Biochemist: The target is the large ribosomal subunit protein eL30 from Nitrososphaerota, and the binder is a nanobody. Everything we say here about structures and about outcomes is a likely but unverified prediction from a structural model, not a measurement. Residues are numbered straight along each chain.

Target: MNIRKELEVISRTGKVTLGFRQSYLSLLNGKSKLVLLAKNCPSNIEKRIYMASKMVGVPIIKTELSSNEIGYILGKPFRVSTLTVLDPGSSNILEEVAPEVE

Starting nanobody: DVQLVESGGGSVQAGGSLRLSCAASGKDADFQVMGWFRQAPGKEREGVAAGFLFGTRKYYADSVKGRFTVSLDNAENTVYLQMNSLKPEDTALYYCAAIRFPSGSLGEAKYYDYWGQGTQVTVSS

The working design is always the best so far, and each trial changes it. The first trial is F54W + R57K, both in CDR2. Say whether the pair raises binding.

Structural biologist: It doesn't; it is predicted to lower it. Phe54 packs on the target's Tyr50, Ser53, Lys54, Gly57 and Val58. Trp54 keeps Tyr50, Lys54 and Gly57 and adds a side-chain hydrogen bond to the backbone of Val58. Arg57 packs on Leu94 and Ala98 and hydrogen-bonds to Leu94's backbone; Lys57 loses that bond and packs on Ala98 and Glu100. Binder residues Pro102 and Leu106 also lose backbone hydrogen bonds to Lys62 and Val97. Those losses probably outweigh the gains, but the two mutations can't be separated. The starting design stays.

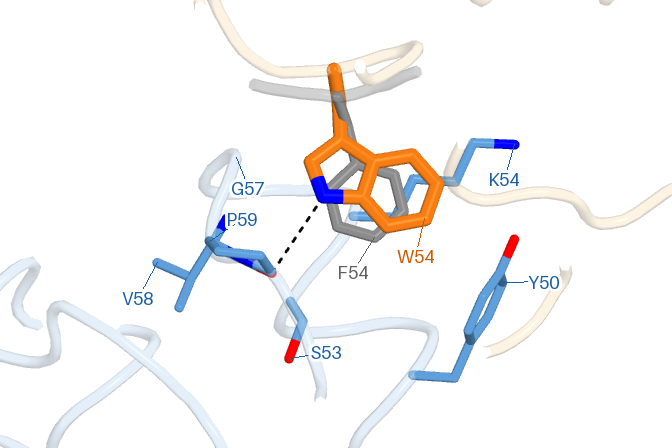
F54W in orange over the old side chain in gray, with target residues including Tyr50, Lys54 and Val58 in blue. Throughout, dashed lines are the polar contacts of just the one model drawn; some don't hold up in repeat predictions, and the text doesn't count them.

Biochemist: Is F52V + K58A + S105V a favourable change for binding? The first two are in CDR2, the third in CDR3.

Structural biologist: No, it is predicted to be strongly unfavourable. Phe52 packs on the target's Pro59 and Val97, Lys58 lies lightly against the stretch from Ala98 to Val101, and Ser105 grazes Glu96 and Val97. With all three changed, the model finds no placement it trusts, so there are no new contacts to compare. Valine is smaller than phenylalanine and alanine has no charge, so lost packing and lost charge are both plausible causes. Nothing here tells them apart.

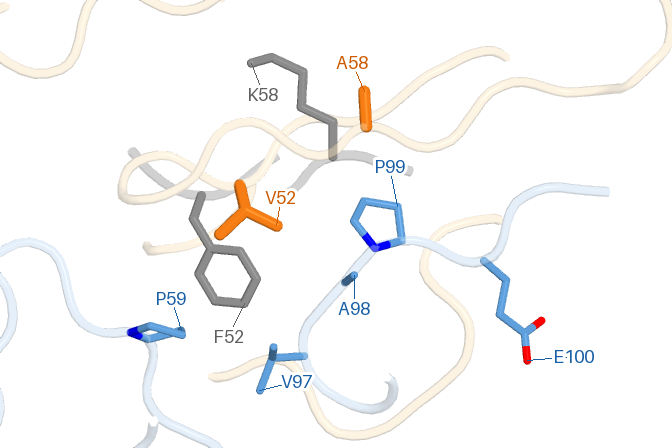
K58A and F52V, with target residues Pro59, Val97, Ala98, Pro99 and Glu100.

Biochemist: Does R57L, on its own in CDR2, weaken the interaction between the binder and the target?

Structural biologist: No, the interaction is predicted to tighten, and Leu57 enters the working design. Arg57's hydrogen bond to the backbone of Leu94 goes, and Leu57 packs only on Ala98. Nearby, though, the binder's Thr56 gains a backbone hydrogen bond with Glu102, and Tyr60 both packs on Glu102 and hydrogen-bonds to it. Those new contacts at the end of the target chain may more than repay the loss.

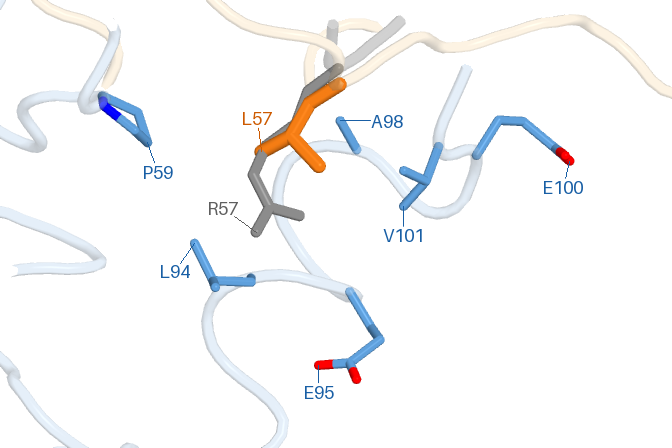
R57L, with target residues Leu94, Glu95, Ala98, Glu100 and Val101 among those drawn.

Biochemist: What does G55F + F101Y + G104F do to affinity for the target? That is one CDR2 position and two in CDR3.

Structural biologist: It is predicted to reduce it by a large margin. Phe101 is deeply engaged, packing on the target's Leu37, Glu46, Tyr50, Ile60 and Lys62. Gly55 just reaches Gly57, and Gly104 sits lightly by Met1 and Val97. The triple mutant has no reliable pose. Two glycines becoming phenylalanines adds a lot of bulk, and F101Y puts a hydroxyl into a packed site; either could be responsible.

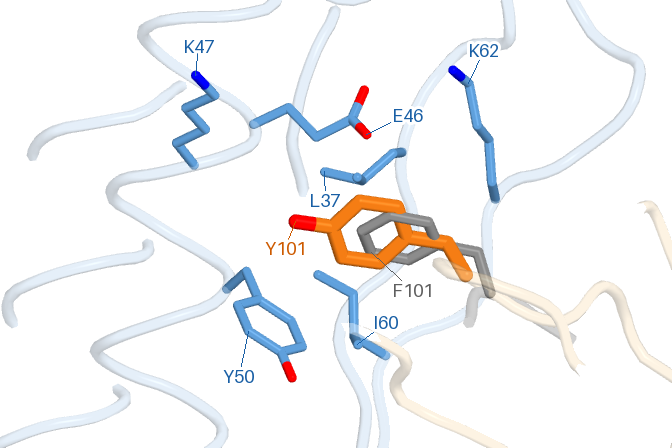
F101Y, with target residues Leu37, Glu46, Lys47, Tyr50, Ile60 and Lys62.

Biochemist: Say whether S103Q, in CDR3, raises binding.

Structural biologist: It doesn't; the prediction is that it lowers it. Ser103 makes only light contact with the target's Met1, Ile61 and Lys62. Gln103 is longer but no better anchored, brushing Ile61, Lys62 and Glu64. So little changes that the contacts don't really explain the loss. Ser103 stays.

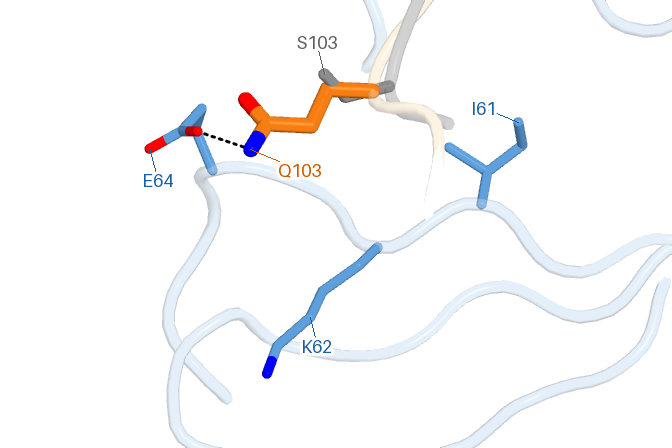
S103Q, with target residues Ile61, Lys62 and Glu64.

Biochemist: P102V + G104Y + L106V changes three CDR3 positions. Is it favourable for binding?

Structural biologist: No, it is predicted to be very unfavourable. Val102 keeps the backbone hydrogen bond with Lys62 but loses Pro102's packing on Ile61. Val106 keeps its backbone bond with Val97 and its packing on Ala98, but no longer packs on Val97. Tyr104 finds Glu64, and the binder's Asp30 gains a salt bridge with Lys54. Against that, Thr56 and Lys58 lose backbone hydrogen bonds with Glu102 and Glu100. The reduced contact in CDR3 and CDR2 fits the result, though no single mutation can be blamed.

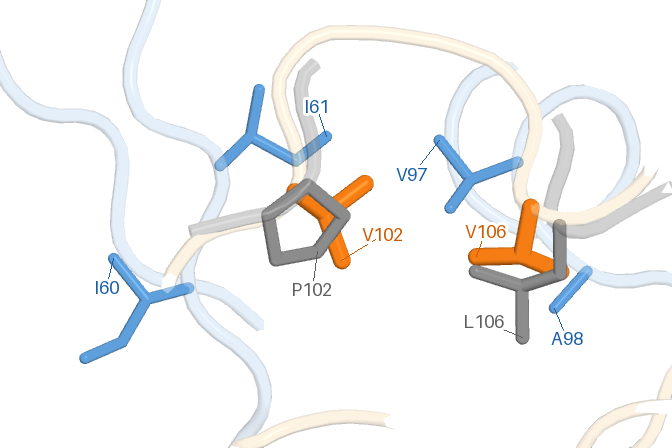
P102V and L106V, with target residues Ile60, Ile61, Val97 and Ala98.

Biochemist: Does F54I + L57I + L106F weaken the interaction?

Structural biologist: Yes, the model expects it to weaken it greatly. Before the change, Phe54 packs on the target's Tyr50, Ser53, Lys54, Gly57 and Val58, Leu57 on Ala98, and Leu106 on Val97 and Ala98. Afterwards no pose is dependable. Isoleucine lacks phenylalanine's aromatic ring, which may matter beside Tyr50, but the swap at 106 could equally be at fault.

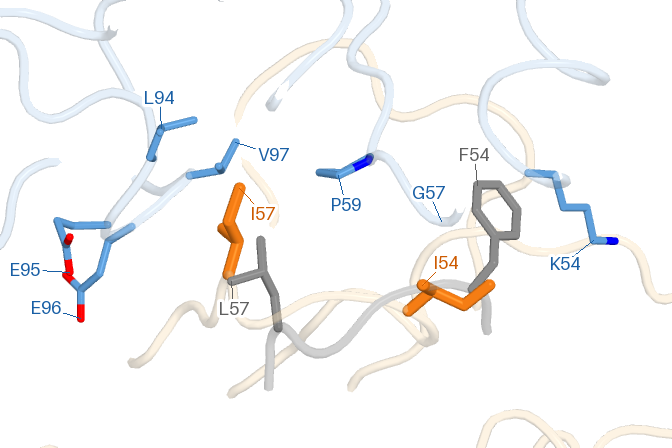
F54I and L57I, with target residues including Lys54, Gly57, Pro59, Leu94 and Val97.

Biochemist: F52E is a single mutation in CDR2. What does it do to affinity?

Structural biologist: It is predicted to reduce it severely. Phe52 packs on Pro59 and Val97, both nonpolar. Once it is glutamate, the model can't place the binder with confidence. A negative charge is a poor partner for a nonpolar surface, which is the likely reason. Here the mutation stands alone, so the loss does belong to position 52.

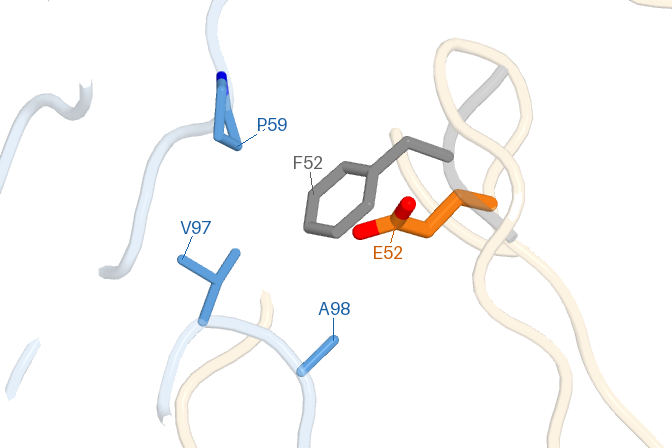
F52E, with target residues Pro59, Val97 and Ala98.

Biochemist: Say whether G55I, also in CDR2, raises binding.

Structural biologist: It does, by prediction, and Ile55 joins the working design. Gly55 has no side chain and scarcely meets the target's Gly57. Ile55 packs on Gly57 and Pro59, and the binder's Ser103 gains a side-chain hydrogen bond to the backbone of Lys62. The added nonpolar surface against Pro59 probably helps.

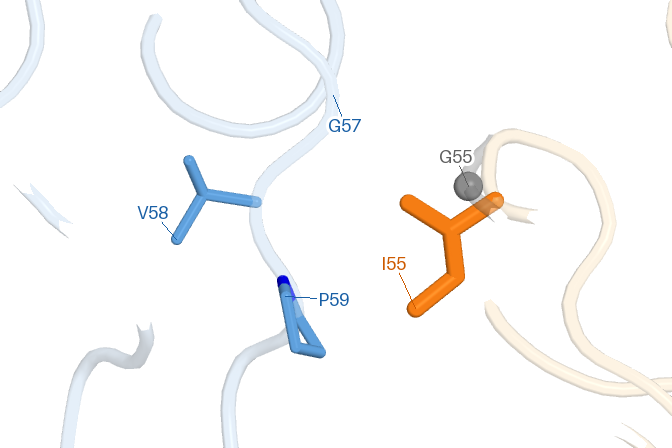
G55I, with target residues Gly57, Val58 and Pro59.

Biochemist: With Ser103 now bonded to Lys62, is S103H a favourable change?

Structural biologist: No, the prediction is unfavourable. His103 keeps the hydrogen bond to Lys62's backbone and even packs on that residue, so on contacts alone it looks at least as good. The contacts don't account for the drop, and Ser103 remains.

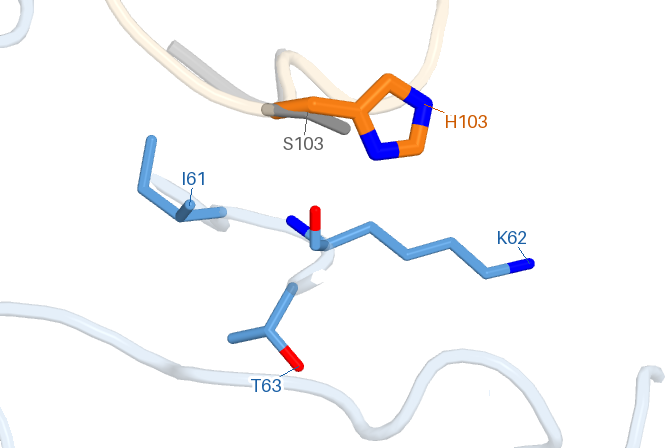
S103H, with target residues Ile61, Lys62 and Thr63.

Biochemist: Does L57R + R100L + S103Q weaken the interaction? It puts arginine back at 57 and changes two CDR3 positions.

Structural biologist: No, the interaction is predicted to tighten, and all three mutations are carried forward. Leu57 packs on Leu94. Arg57 does too, and adds a salt bridge with Glu95 and a side-chain hydrogen bond to the backbone of Ala98. Arg100 has no steady contact, whereas Leu100 packs on Tyr50. Gln103 gives up serine's hydrogen bond but packs on Lys62. Arginine's positive charge opposite Glu95 is a plausible contributor, though the gain belongs to the set. S103Q alone is predicted to do harm in an earlier design, so its effect may depend on its surroundings.

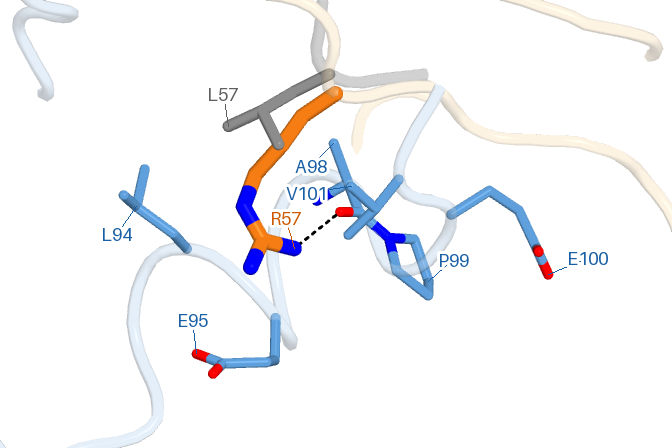
L57R, with target residues including Leu94, Glu95, Ala98 and Glu100.

Biochemist: What does I55A do to affinity?

Structural biologist: It is predicted to leave it about the same. Ala55 still packs on Pro59. The binder's Gln32 now reaches Pro59 as well, and Phe54 packs on Tyr50 and Ser53, while Gln103 lets go of Lys62. Those shifts may roughly cancel. With no gain, the working design keeps Ile55.

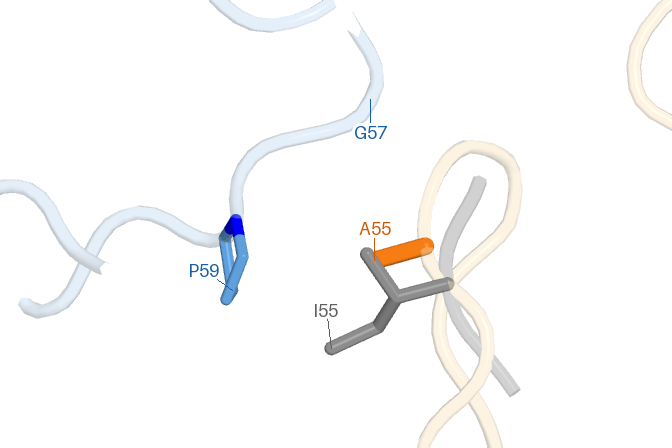
I55A, with target residues Gly57 and Pro59.

Biochemist: Say whether Q32F + Y59F raises binding. Position 32 is in CDR1 and 59 in CDR2.

Structural biologist: It doesn't; it is predicted to lower it drastically. Gln32 packs on Ile60 and its side chain hydrogen-bonds to that residue's backbone, while Tyr59 packs on Pro99. The double mutant gives no trustworthy pose. Phenylalanine can't replace glutamine's hydrogen bond, which is a likely cause, but Tyr59 also loses its hydroxyl, so this pair leaves the question open.

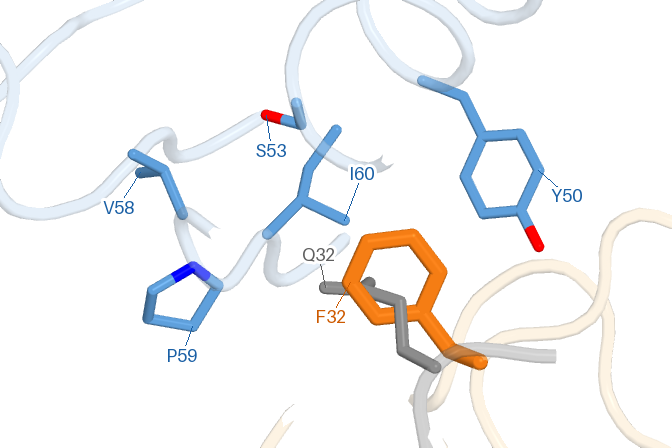
Q32F, with target residues Tyr50, Ser53, Val58, Pro59 and Ile60.

Biochemist: Then take Q32I by itself. Is it favourable?

Structural biologist: No, it is predicted to be highly unfavourable, again without a pose to rely on. Isoleucine is nonpolar and can't make glutamine's side-chain hydrogen bond to Ile60, the probable reason for the loss. This trial ties a large penalty to position 32 alone. It makes Q32F a stronger suspect in the double mutant, without clearing Y59F.

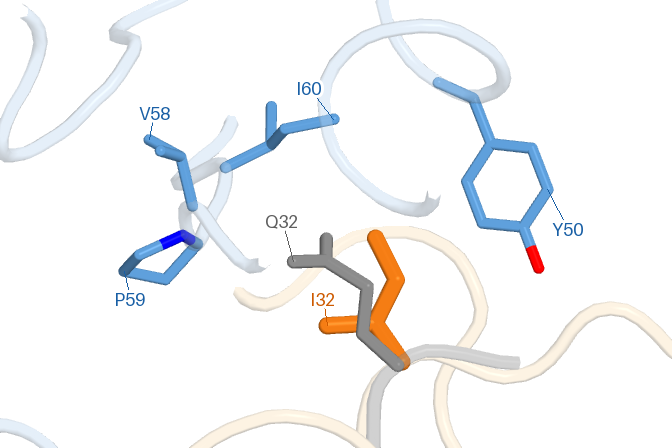
Q32I laid onto the earlier design's pose, with target residues Tyr50, Val58, Pro59 and Ile60.

Biochemist: Back in CDR2, does I55W weaken the interaction?

Structural biologist: Yes, the model has it weakening the interaction heavily. Trp55 packs on Pro59 and also on Val97, Asp30 gains a salt bridge with Lys54, and Phe54 packs on Tyr50. But the binder's Leu106 loses both its packing on Val97 and its backbone hydrogen bond there, and Gln103 loses Lys62. The large tryptophan may be crowding Leu106 away from Val97.

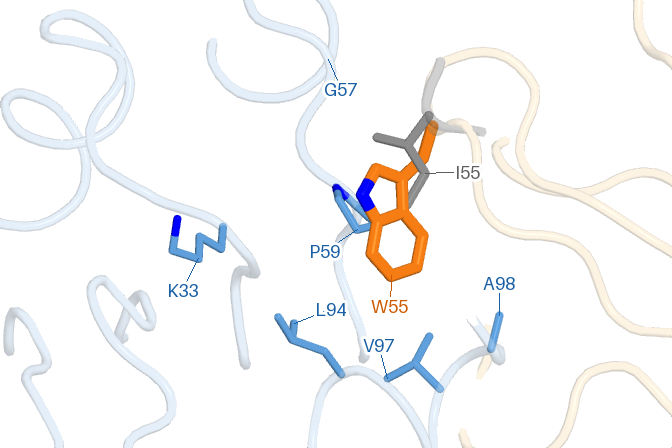
I55W, with target residues including Gly57, Pro59, Leu94, Val97 and Ala98.

Biochemist: What does F31L, in CDR1, do to affinity?

Structural biologist: Almost nothing, by prediction. Phe31 only skims Tyr50. Leu31 makes a backbone hydrogen bond to Tyr50, the neighbouring Asp30 forms a salt bridge with Lys47, and Phe54 packs on Tyr50 and Ser53. These extra contacts bring no predicted benefit, and the contact list doesn't say why. Phe31 stays.

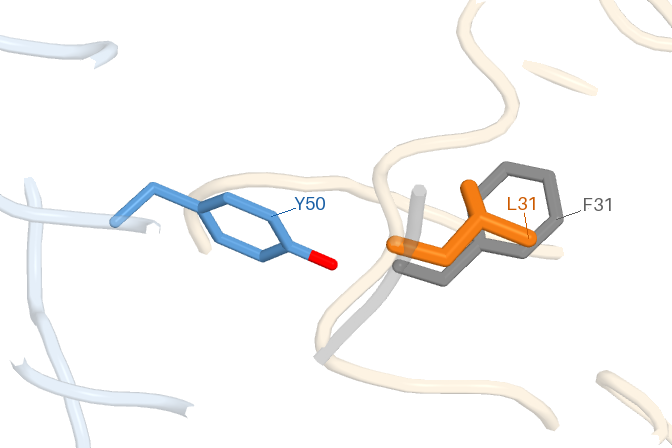
F31L, with target residue Tyr50.

Biochemist: Say whether L100I, in CDR3, raises binding.

Structural biologist: It doesn't; binding is predicted to be flat. Leu100 packs on Tyr50, and Ile100 has no steady contact. Meanwhile Asp30 gains a backbone hydrogen bond to Tyr50 and a salt bridge with Lys54, which may make up for the lost packing. Leu100 is kept.

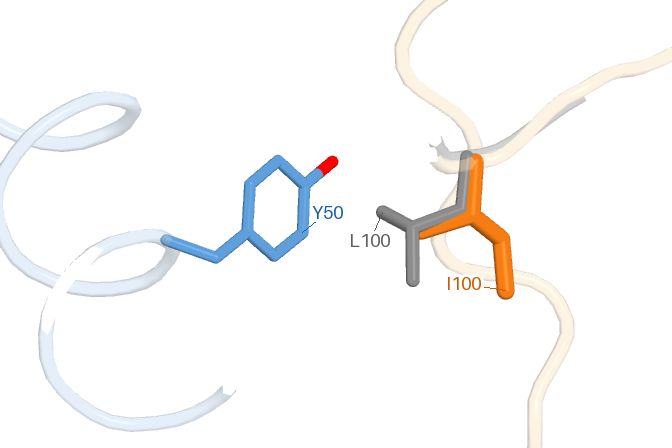
L100I, with target residue Tyr50.

Biochemist: L53M + I99V pairs a CDR2 position with a CDR3 one, and neither residue steadily touches the target. Is it favourable?

Structural biologist: Yes, it is predicted to be favourable, and both mutations go into the working design. Met53 and Val99 don't touch the target steadily either. Asp30 gains a hydrogen bond to Tyr50 and a salt bridge with Lys54, but similar gains accompany L100I, where binding is flat. The contacts therefore don't explain this improvement. An indirect effect on the loops is possible, and the two mutations can't be told apart.

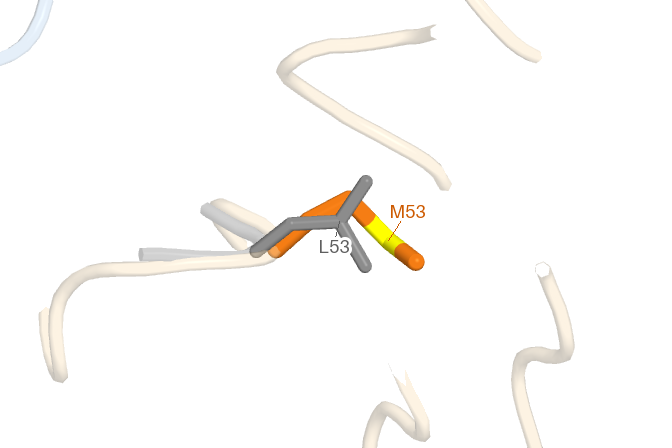
L53M, with no target residue close enough to be drawn.

Biochemist: Does L100P weaken the interaction?

Structural biologist: Yes, it is predicted to weaken it badly. Pro100 hardly meets Tyr50. Arg57 turns to Glu100, gaining packing and a salt bridge but losing Val101, and Thr56 loses its backbone hydrogen bond and packing with Glu102. Since L100I also loses the Tyr50 packing at no predicted cost, that loss alone is an unlikely cause. Proline's rigid backbone may be disturbing the loop.

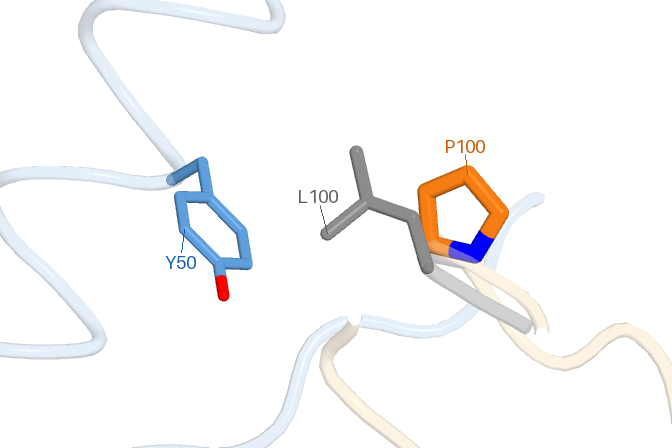
L100P, with target residue Tyr50.

Biochemist: So which design ends up best, and how does it differ from the start?

Structural biologist: The best is the one carrying L53M, G55I, I99V, R100L and S103Q. Position 57 has gone from arginine to leucine and back. It is predicted to bind far better than the starting design, with a confidently modelled interface.

Final nanobody: DVQLVESGGGSVQAGGSLRLSCAASGKDADFQVMGWFRQAPGKEREGVAAGFMFITRKYYADSVKGRFTVSLDNAENTVYLQMNSLKPEDTALYYCAAVLFPQGSLGEAKYYDYWGQGTQVTVSS

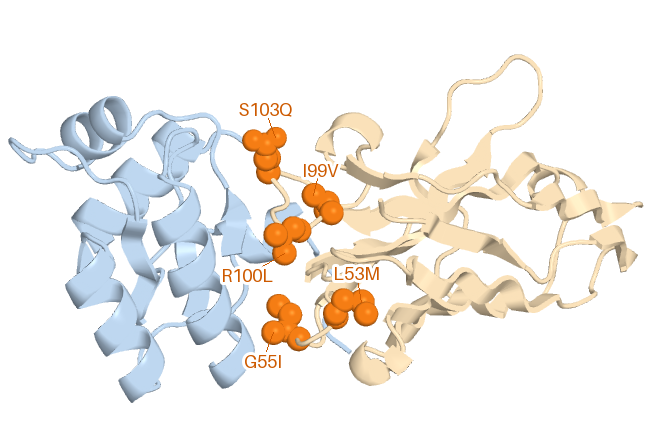
The whole final complex, target in pale blue and binder in pale orange, with the side chains that differ from the start as orange spheres.

Biochemist: What does this target want from a binder?

Structural biologist: The predictions favor a nonpolar core with hydrogen bonds and charge pairs around it. At 52, keep a large aromatic against Pro59 and Val97, and avoid an acid. At 32, keep glutamine for its side-chain hydrogen bond to Ile60's backbone; isoleucine is predicted to be very costly.

At 55, a small or medium nonpolar side chain suits Pro59. Isoleucine and alanine come out level, while tryptophan is too much. At 100, leucine or isoleucine serves, but proline should be avoided.

Phe101 fills the site formed by Leu37, Glu46, Tyr50, Ile60 and Lys62, and Phe54 and Leu106 also pack widely. Keeping them is sensible, but they were changed only alongside other residues, so their individual worth is unproven.

The end of the target chain is acidic, and the final design meets it with basic side chains: Arg57 at Glu95, Lys58 at Glu102 and Lys65 at Glu100. On the other side, Asp30 pairs with Lys54. Position 57 depends on context, since leucine helps in one design and arginine returns as part of a better set. Position 103 is just as unsettled: glutamine is harmful alone, yet part of a set that helps. Finally, extra contacts don't guarantee a gain, as S103H and F31L show.